The site on the DUF3828 domain-containing protein from Sulfurimonas posed a problem of mixed chemistry. A helix bearing aromatic and aliphatic side chains lay beside strands with more of the same, while acidic and other polar groups ran among them. A binder had to cover the greasy surface without stranding those groups away from water.

Target sequence: MTKYFIFYIFFSLTIFASEVDNKPFRELVVSYNHGVLLAAKKKKFDHLQEYLTQEIYFKTWIWLESYQDNYLFMDALLLGIKFGEFNQDGITATLDTHEKWKYRYIDIFRKKVSSEPVKTDYDMRYFFIQLEDGTWKINHIKIIKEVNTPIEDK

Starting minibinder, 66 residues: EDEEILEILKIFAEFLKAEYKKRQGIESISDENFKEVRRQFFKRLRRYDKPKVLRLFRRFIFNFNN

The predicted pose of the binder on its target:
Amino acid sequence: MTKYFIFYIFFSLTIFASEVDNKPFRELVVSYNHGVLLAAKKKKFDHLQEYLTQEIYFKTWIWLESYQDNYLFMDALLLGIKFGEFNQDGITATLDTHEKWKYRYIDIFRKKVSSEPVKTDYDMRYFFIQLEDGTWKINHIKIIKEVNTPIEDK
Amino acid sequence: EDEEILEILKIFAEFLKAEYKKRQGIESISDENFKEVRRQFFKRLRRYDKPKVLRLFRRFIFNFNN
Repeated sequence: MTKYFIFYIFFSLTIFASEVDNKPFRELVVSYNHGVLLAAKKKKFDHLQEYLTQEIYFKTWIWLESYQDNYLFMDALLLGIKFGEFNQDGITATLDTHEKWKYRYIDIFRKKVSSEPVKTDYDMRYFFIQLEDGTWKINHIKIIKEVNTPIEDK
Repeated sequence: EDEEILEILKIFAEFLKAEYKKRQGIESISDENFKEVRRQFFKRLRRYDKPKVLRLFRRFIFNFNN
């Protein structure tokens, strides 16, 4: 009986410590996604370098430029983020999310909706790296699952 | 239809991976020429649903490694 009680205390302390340790990573994910929305609206990308290492910054920049390359404005809303599994190993970490977004696309020449809006459900994994100065940045983003559901536009 | 989209996006992703490596060094194309090459790739896909193309594009570019 005493053996199992000690196990409970040990597991509880481990879970509690892990939950406290991941707050900066949750904040990076929120800041990144807010920064993406701002970049899509204002077509200014420099602020994203604060959250991203060079390669993922390049990928994010090119992705967001691709709408303009196709003469579209991406009208996006972040409906919600739920945080899942967090792992840290030294100077690297991962954080899983489930994200809900709404998208519609506007033809910039006709200034009208170009396509049926969609609601998108993502399962994402964010990869983080700690820099030499001790700051953390997103180093890679994996889209594990993407489900797009058309929304009737009346 | 999807197979043609994926073939073109694969070539496009390899170009972007190579350009990223060049940007880490001294040799890269100008921002103007880079934009023009991107437009040429998307022009080959202009008959397809643009939101679908761009969702697939994002997945391709986020998956490349150097």

The binder began with three helices against the site. The first lay by the target's Glu55 and Phe58, the second faced its Glu65 and Asp69, and the third ran past its Trp63 and along the strands. All structures and binding effects here were calculated, and only experiments could confirm them.

## Round 1: Arg39, Lys50 and Phe62

Arg39→His, Lys50→Arg and Phe62→Val together were predicted to weaken binding. Phe62, on the binder's third helix, had nestled among the target's Ile56, Lys59, Thr60, Trp63 and Ile141, whereas valine reached only Ile141. The binder's His39 remained peripheral, and its Arg50 added a salt bridge to the target's Asp107. Underfilling the pocket was the likeliest cost, though the edits were not separated. The starting design remained the running best.

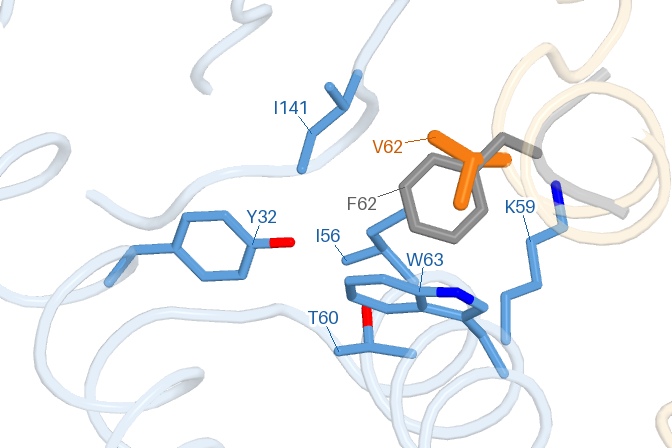
Phe62→Val among the target's Ile56, Lys59, Trp63 and Ile141, with the old side chain gray, the new one orange and target residues blue. Throughout, dashed lines are the polar contacts of just the one model drawn; the text goes by what most predictions agree on, which may be fewer bonds.

## Round 2: Ile29

Ile29→Ala left the modelled interaction essentially unchanged. In the loop after the binder's first helix, isoleucine had made no lasting contact, while alanine settled against the target's Trp61. The binder's Ile26 also met that ring, but its Arg23 left it and its Lys35 lost the target's Glu65. The exchanges apparently cancelled, and the edit was not kept.

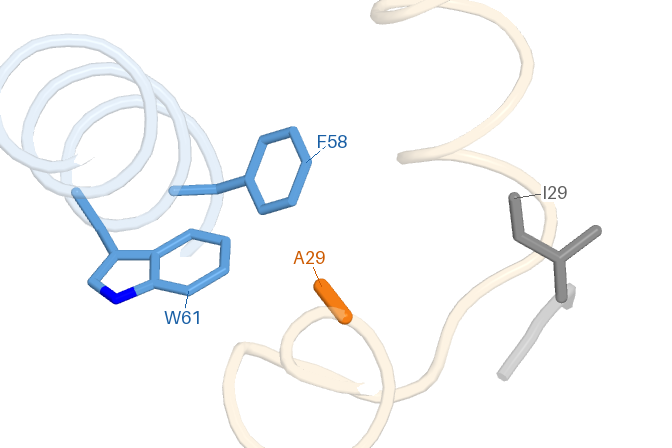
Ile29→Ala near the target's Phe58 and Trp61, with the old binder laid onto the new pose.

## Round 3: Leu16, Lys35 and Leu54

Leu16→Phe, Lys35→Arg and Leu54→Tyr brought a large predicted loss and were dropped. The binder's Phe16 still met the target's Ile62, its Arg35 kept the salt bridges, and its Tyr54 extended from the target's Ser66 and Tyr67 to Asn70 and Leu72. However, the binder's Tyr20 came away from the target's Gln54 and Glu55. The added bulk may have disturbed how the first helix was seated.

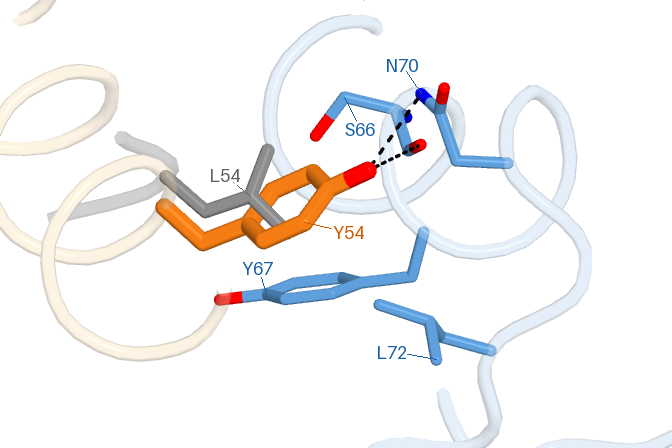
Leu54→Tyr beside the target's Ser66, Tyr67, Asn70 and Leu72.

## Round 4: Lys35

On its own, Lys35→Arg made no appreciable difference in silico. From the binder's second helix, either base paired with the target's Glu65 and Asp69, and arginine's extra contact with the target's Gln68 brought no evident benefit. Lysine stayed. The result pointed toward the aromatic substitutions as the source of the previous round's loss.

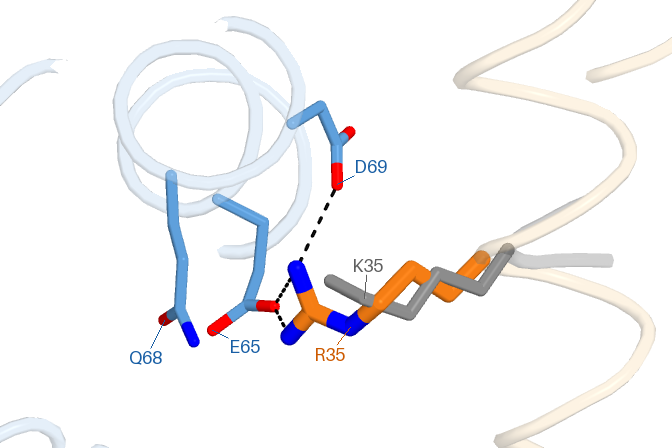
Lys35→Arg facing the target's Glu65, Gln68 and Asp69.

## Round 5: Lys17, Ile29 and Ile61

With Lys17→Met, Ile29→Ala and Ile61→Leu, the modelled interaction got stronger, and all three edits entered the running best. Lys17, on the binder's first helix, had found no stable partner, but methionine lay against the target's Glu55 and Lys59. It plausibly covered their hydrocarbon stems without placing another positive charge near Lys59.

The binder's Ala29 and Ile26 again met the target's Trp61, with the same losses from Arg23 and Lys35 on the binder. Its Leu61 gave up the target's Trp63 but formed a backbone hydrogen bond to the target's Lys59, and its Arg59 paired with the target's Glu146. Ala29 alone had been neutral, leaving the other edits or the combination to explain the gain.

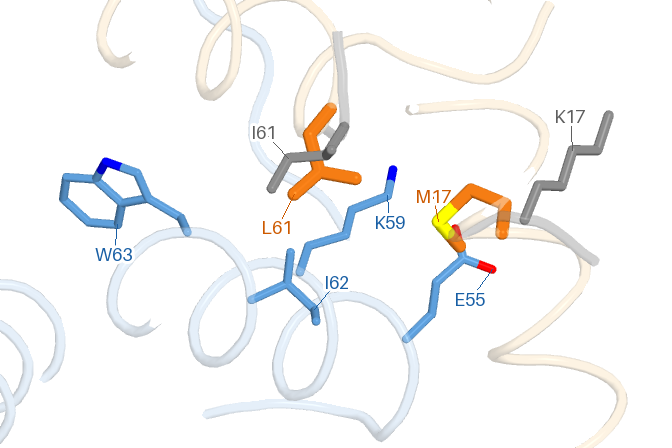
Ile61→Leu and Lys17→Met around the target's Glu55, Lys59, Ile62 and Trp63.

## Round 6: Arg59

The calculation was indifferent to Arg59→Lys. At this position on the binder's third helix, lysine still rested against the target's Ile143 but lost the salt bridge to Glu146. That ion pair seemed to contribute little, as often happens when water competes for both charges. Arginine was retained.

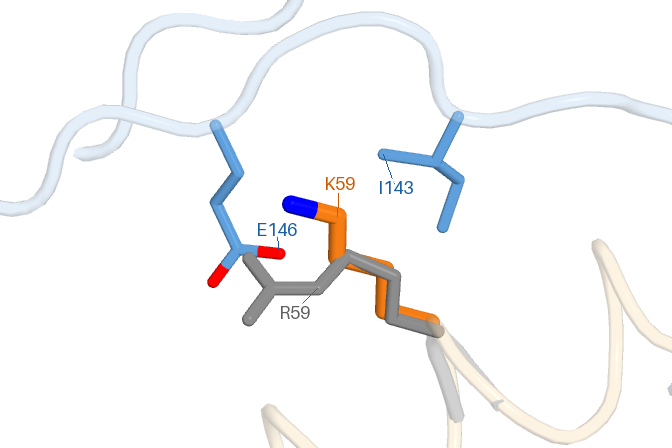
Arg59→Lys next to the target's Ile143 and Glu146.

## Round 7: Met17, Ile26 and Pro51

The combination of Met17→Tyr, Ile26→Phe and Pro51→Thr underperformed in silico. Each new residue held less of the target: Tyr17 kept Glu55 but lost Lys59, Phe26 kept Tyr57 but lost Trp61, and Thr51 kept Tyr105 but lost Ser115. Rigid rings may have fitted less well than the aliphatic chains they replaced, but no edit could be singled out. None was carried forward.

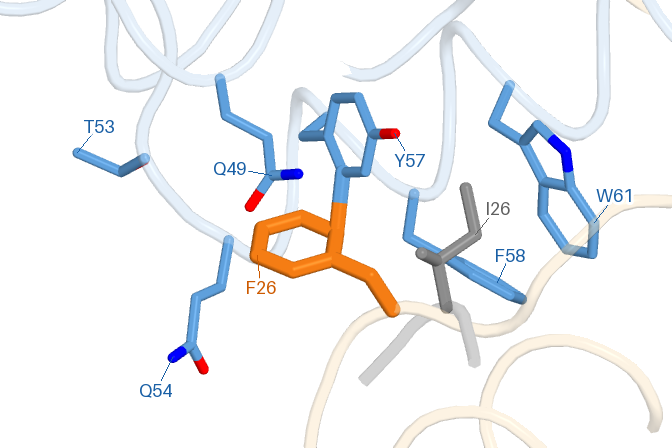
Ile26→Phe near the target's Gln54, Tyr57, Phe58 and Trp61.

## Round 8: Leu61

Reverting with Leu61→Ile produced neither a predicted gain nor a loss, so leucine stayed. Both isomers lay against the target's Lys59 and Ile62 and made the backbone hydrogen bond to Lys59. With this edit and Ile29→Ala each neutral when tested singly, the binder's Met17 became the most plausible source of the gain in round 5.

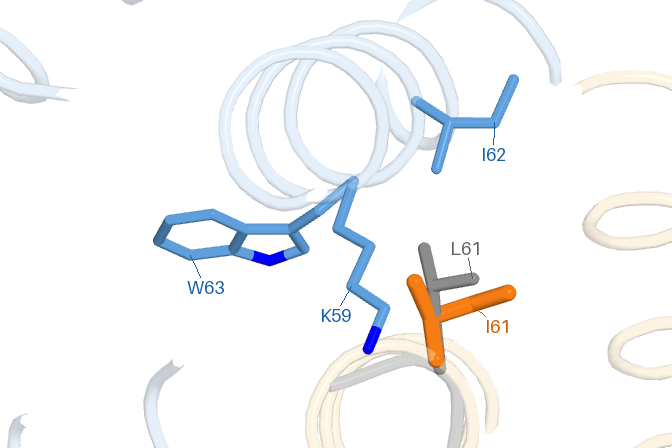
Leu61→Ile against the target's Lys59, Ile62 and Trp63.

## Round 9: Leu16, Phe57 and Asn63

Leu16→Lys, Phe57→Tyr and Asn63→Val were strongly disfavored by the calculation and were discarded. The binder's Lys16 gained a salt bridge to the target's Glu65, but brought a charge beside the target's nonpolar Ile62. The binder's Tyr57 kept the old contacts while adding a hydroxyl to the same neighborhood. Valine could not replace the hydrogen bond from the binder's Asn63 to the backbone of the target's Ile143. Poorly solvated polar groups and that missing bond could each have contributed.

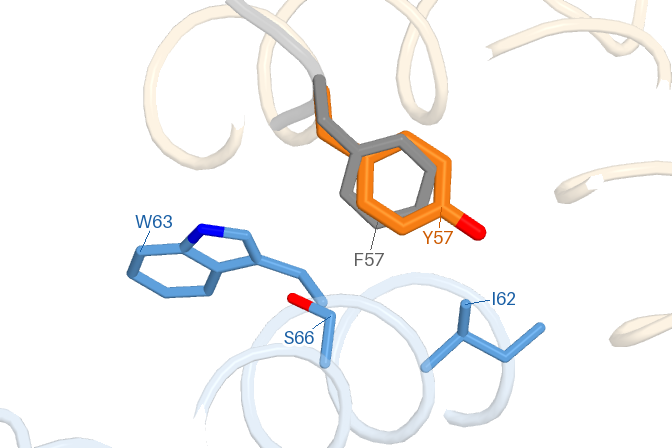
Phe57→Tyr beside the target's Ile62, Trp63 and Ser66.

## Round 10: Ile26, Arg39 and Arg59

Predicted binding held level with Ile26→Ala, Arg39→Lys and Arg59→Lys. The binder's Ala26 no longer reached the target's Tyr57 or Trp61, and its Ala29 also left Trp61. Its Lys39 kept the target's Asp69 but lost Tyr71, while its Lys59 only grazed the target's Ile143. Shedding so much without a penalty suggested that these contacts were dispensable. The running best stood.

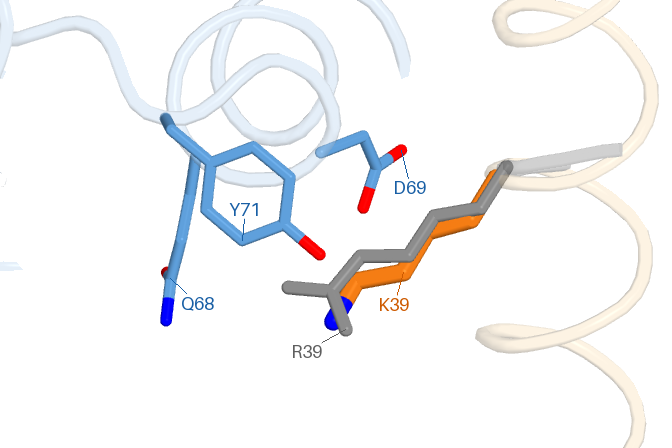
Arg39→Lys near the target's Gln68, Asp69 and Tyr71.

## Round 11: Arg38, Arg39 and Phe64

A predicted loss followed Arg38→Lys, Arg39→Val and Phe64→Lys, and the set was not kept. The binder's Arg38 had bridged the target's Glu65 and Asp69, something a broad guanidinium group does well, whereas lysine paired only with Asp69. The binder's Val39 lost touch with the target. Its Lys64 preserved the backbone bond to the target's Lys59 but placed like charges close together. A poorer charge match was a reasonable, though unproven, explanation.

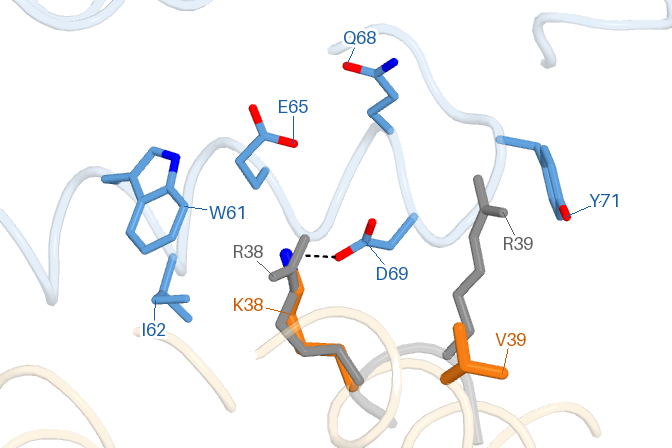
Arg38→Lys and Arg39→Val facing the target's Ile62, Glu65, Asp69 and Tyr71.

## Round 12: Leu16

The modelled interaction got weaker with Leu16→Met alone, so leucine was retained. Methionine still touched the target's Ile62, but the binder's Phe34 lost that residue and the loop around the binder's Ala29 made new contacts. Leucine's compact, branched shape probably suited this junction of helices better. That reading also fitted the losses in the sets containing phenylalanine or lysine here.

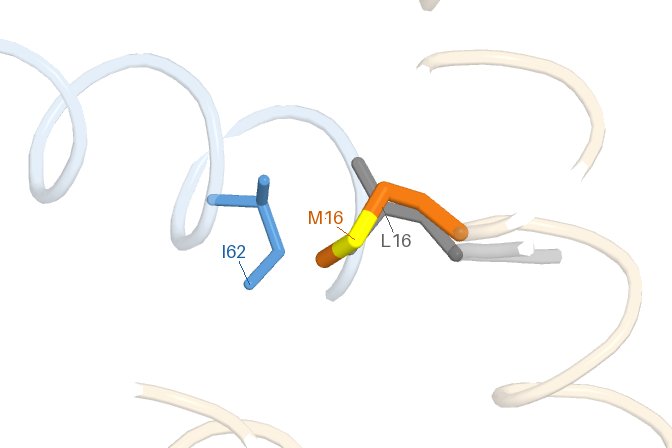
Leu16→Met against the target's Ile62.

## Round 13: Lys35, Leu61 and Phe64

Lys35→Leu, Leu61→Glu and Phe64→Leu were predicted to weaken binding sharply and went no further. The binder's residue 35 was marginal before and after, and its residues 61 and 64 kept their backbone bonds to the target's Lys59. Its Glu61, however, put a carboxylate against the target's Ile62, which lost contact with the binder's Leu16 and Phe34. The cost of burying charge in this hydrophobic cluster seemed the best explanation, although it was not isolated.

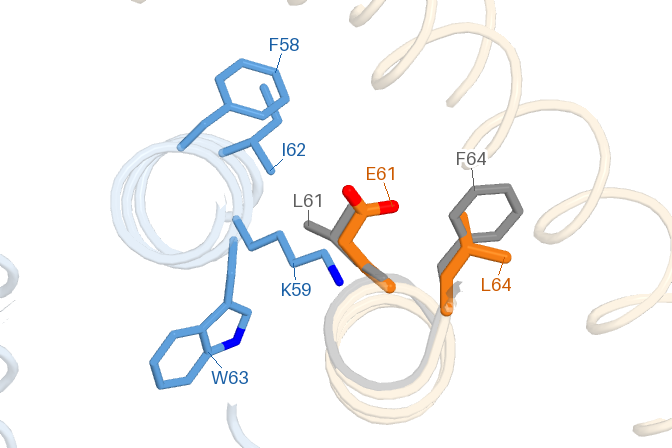
Leu61→Glu and Phe64→Leu around the target's Phe58, Lys59, Ile62 and Trp63.

## Round 14: Phe34, Lys35 and Phe57

The calculation disfavored Phe34→Val, Lys35→Thr and Phe57→Leu, leaving the running best in place. From the binder's second and third helices, both rings had pressed against the target's Ile62, and neither smaller replacement reached it. The binder's Leu57 only brushed the target's Ser66, and its Thr35 gave up what had been slight contacts. Uncovering Ile62 probably mattered most.

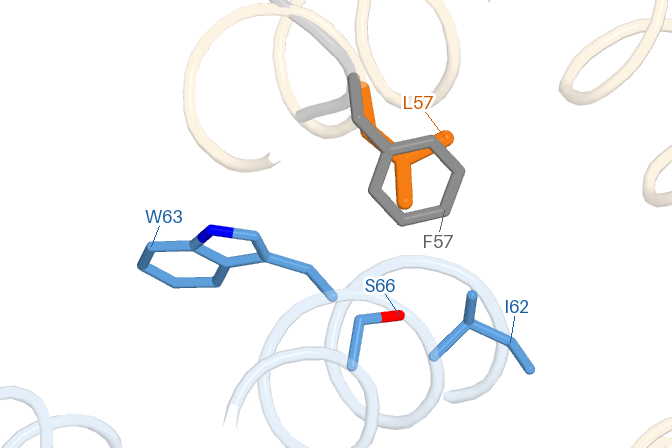
Phe57→Leu near the target's Ile62, Trp63 and Ser66.

## Round 15: Tyr20, Pro51 and Phe62

Tyr20→Asn, Pro51→Leu and Phe62→Tyr came out about even with the running best in silico and were not adopted. The binder's Asn20 lost the target's Glu55 but hydrogen-bonded to Gln54, and its Leu51 kept the target's Tyr105. Its Tyr62 still filled the pocket, trading the backbone bond to the target's Lys59 for hydrogen bonds to Tyr32 and Thr60. The pocket appeared to accept a hydroxyl, although gains and losses among the edits might have offset one another.

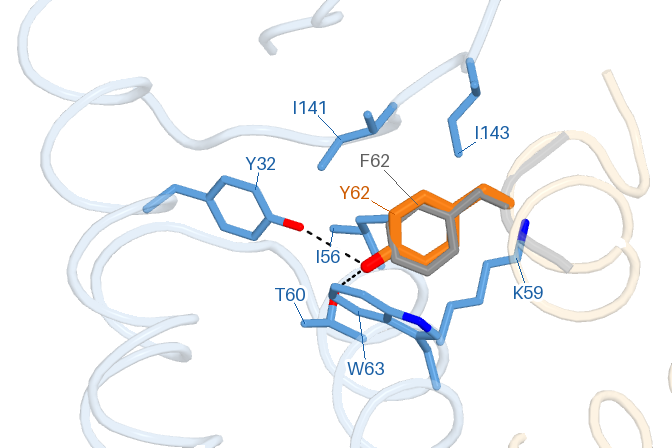
Phe62→Tyr among the target's Tyr32, Thr60, Trp63, Ile141 and Ile143.

## Round 16: Tyr20, Arg38 and Phe64

Together, Tyr20→Leu, Arg38→Lys and Phe64→Ile weakened the modelled interaction and were set aside. The binder's Leu20 touched the target's Phe58 and Ile62 but, unlike tyrosine or asparagine, offered no side-chain hydrogen bond. Its Lys38 again missed the target's Glu65 and this time left Ile62 too, while its Ile64 kept the backbone bond. This echoed round 11, but both sets also replaced the binder's Phe64, so Arg38's importance remained an inference.

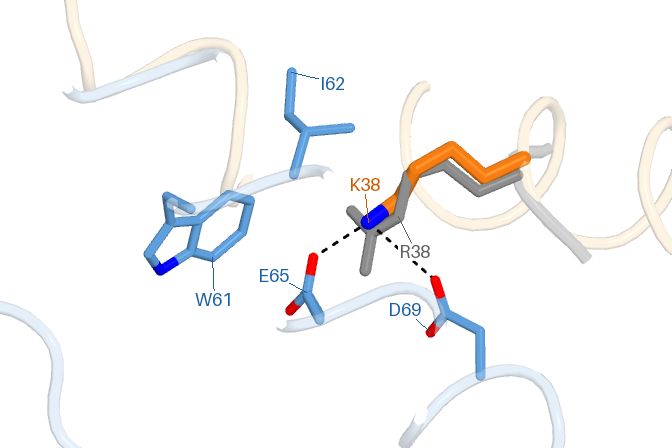
Arg38→Lys by the target's Trp61, Ile62, Glu65 and Asp69.

## Round 17: Ile26

Ile26→Gly yielded a predicted gain and became part of the running best. Glycine gave up isoleucine's contacts with the target's Tyr57 and Trp61, and the binder's Ala29 left Trp61 as well. In exchange, the binder's Arg23 returned to Trp61 and its Lys35 regained the salt bridge to the target's Glu65.

Alanine had shed the same contacts in round 10, alongside other edits, without a gain, so smaller size was probably not the whole reason. Glycine can adopt backbone angles that other residues resist, which may have let the loop relax and the flanking helices sit better.

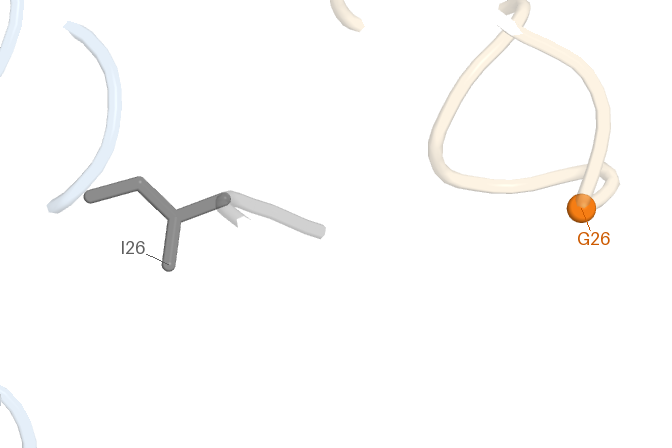
Ile26→Gly with the old binder laid onto the new pose and no target residue close enough to be drawn.

## Round 18: Arg58

Arg58→His had little effect on predicted binding and was not kept. From the binder's third helix, histidine still lay against the target's Trp63 and Ile143 but lost arginine's hydrogen bond to Tyr122. Covering that surface seemed to matter more than the bond.

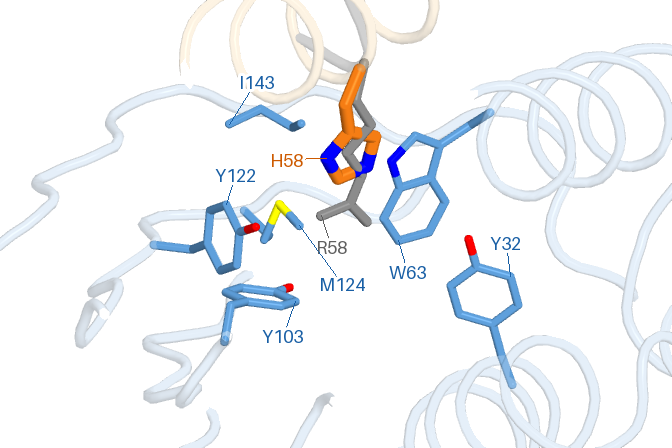
Arg58→His near the target's Trp63, Tyr122 and Ile143.

## What the predictions favored

The best design overall came from round 17 and carried Lys17→Met, Ile26→Gly, Ile29→Ala and Ile61→Leu. It outperformed the start in silico, with a confidently predicted interface.

Final sequence: EDEEILEILKIFAEFLMAEYKKRQGGESASDENFKEVRRQFFKRLRRYDKPKVLRLFRRFLFNFNN

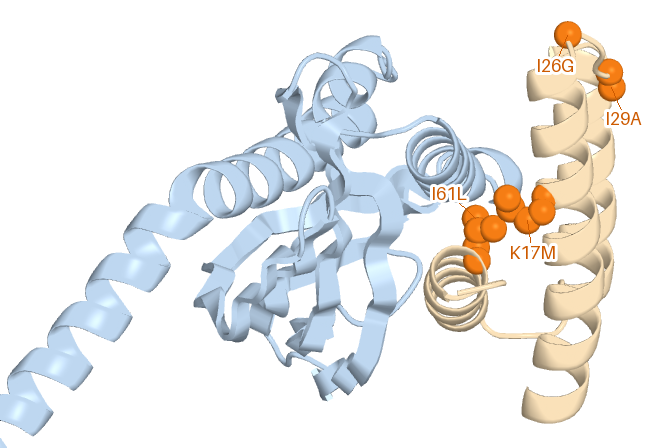
The whole final complex, with the target pale blue, the binder pale orange and side chains that differ from the start as orange spheres.

The predictions favored a close, nonpolar fit around the target's Ile62, supplied by the binder's Leu16, Phe34, Phe57 and either leucine or isoleucine at 61. They also favored an aromatic ring at binder position 62, in the pocket by the target's Trp63 and Ile141, and methionine at 17 across the target's Glu55 and Lys59. Around that core, the better designs had a hydrogen-bonding side chain at binder position 20, Arg38 spanning the target's Glu65 and Asp69, Asn63 bonding to the target's backbone, and glycine in the loop at 26. Binder positions 35, 58 and 59 tolerated the conservative swaps tested singly.

The changes to avoid, on these calculations, were charges beside the target's Ile62, smaller replacements for the binder's core rings or Phe64, and departures from leucine at binder position 16. Most of that evidence came from combined edits, and only the preferences for Leu16 and Gly26 rested on single substitutions.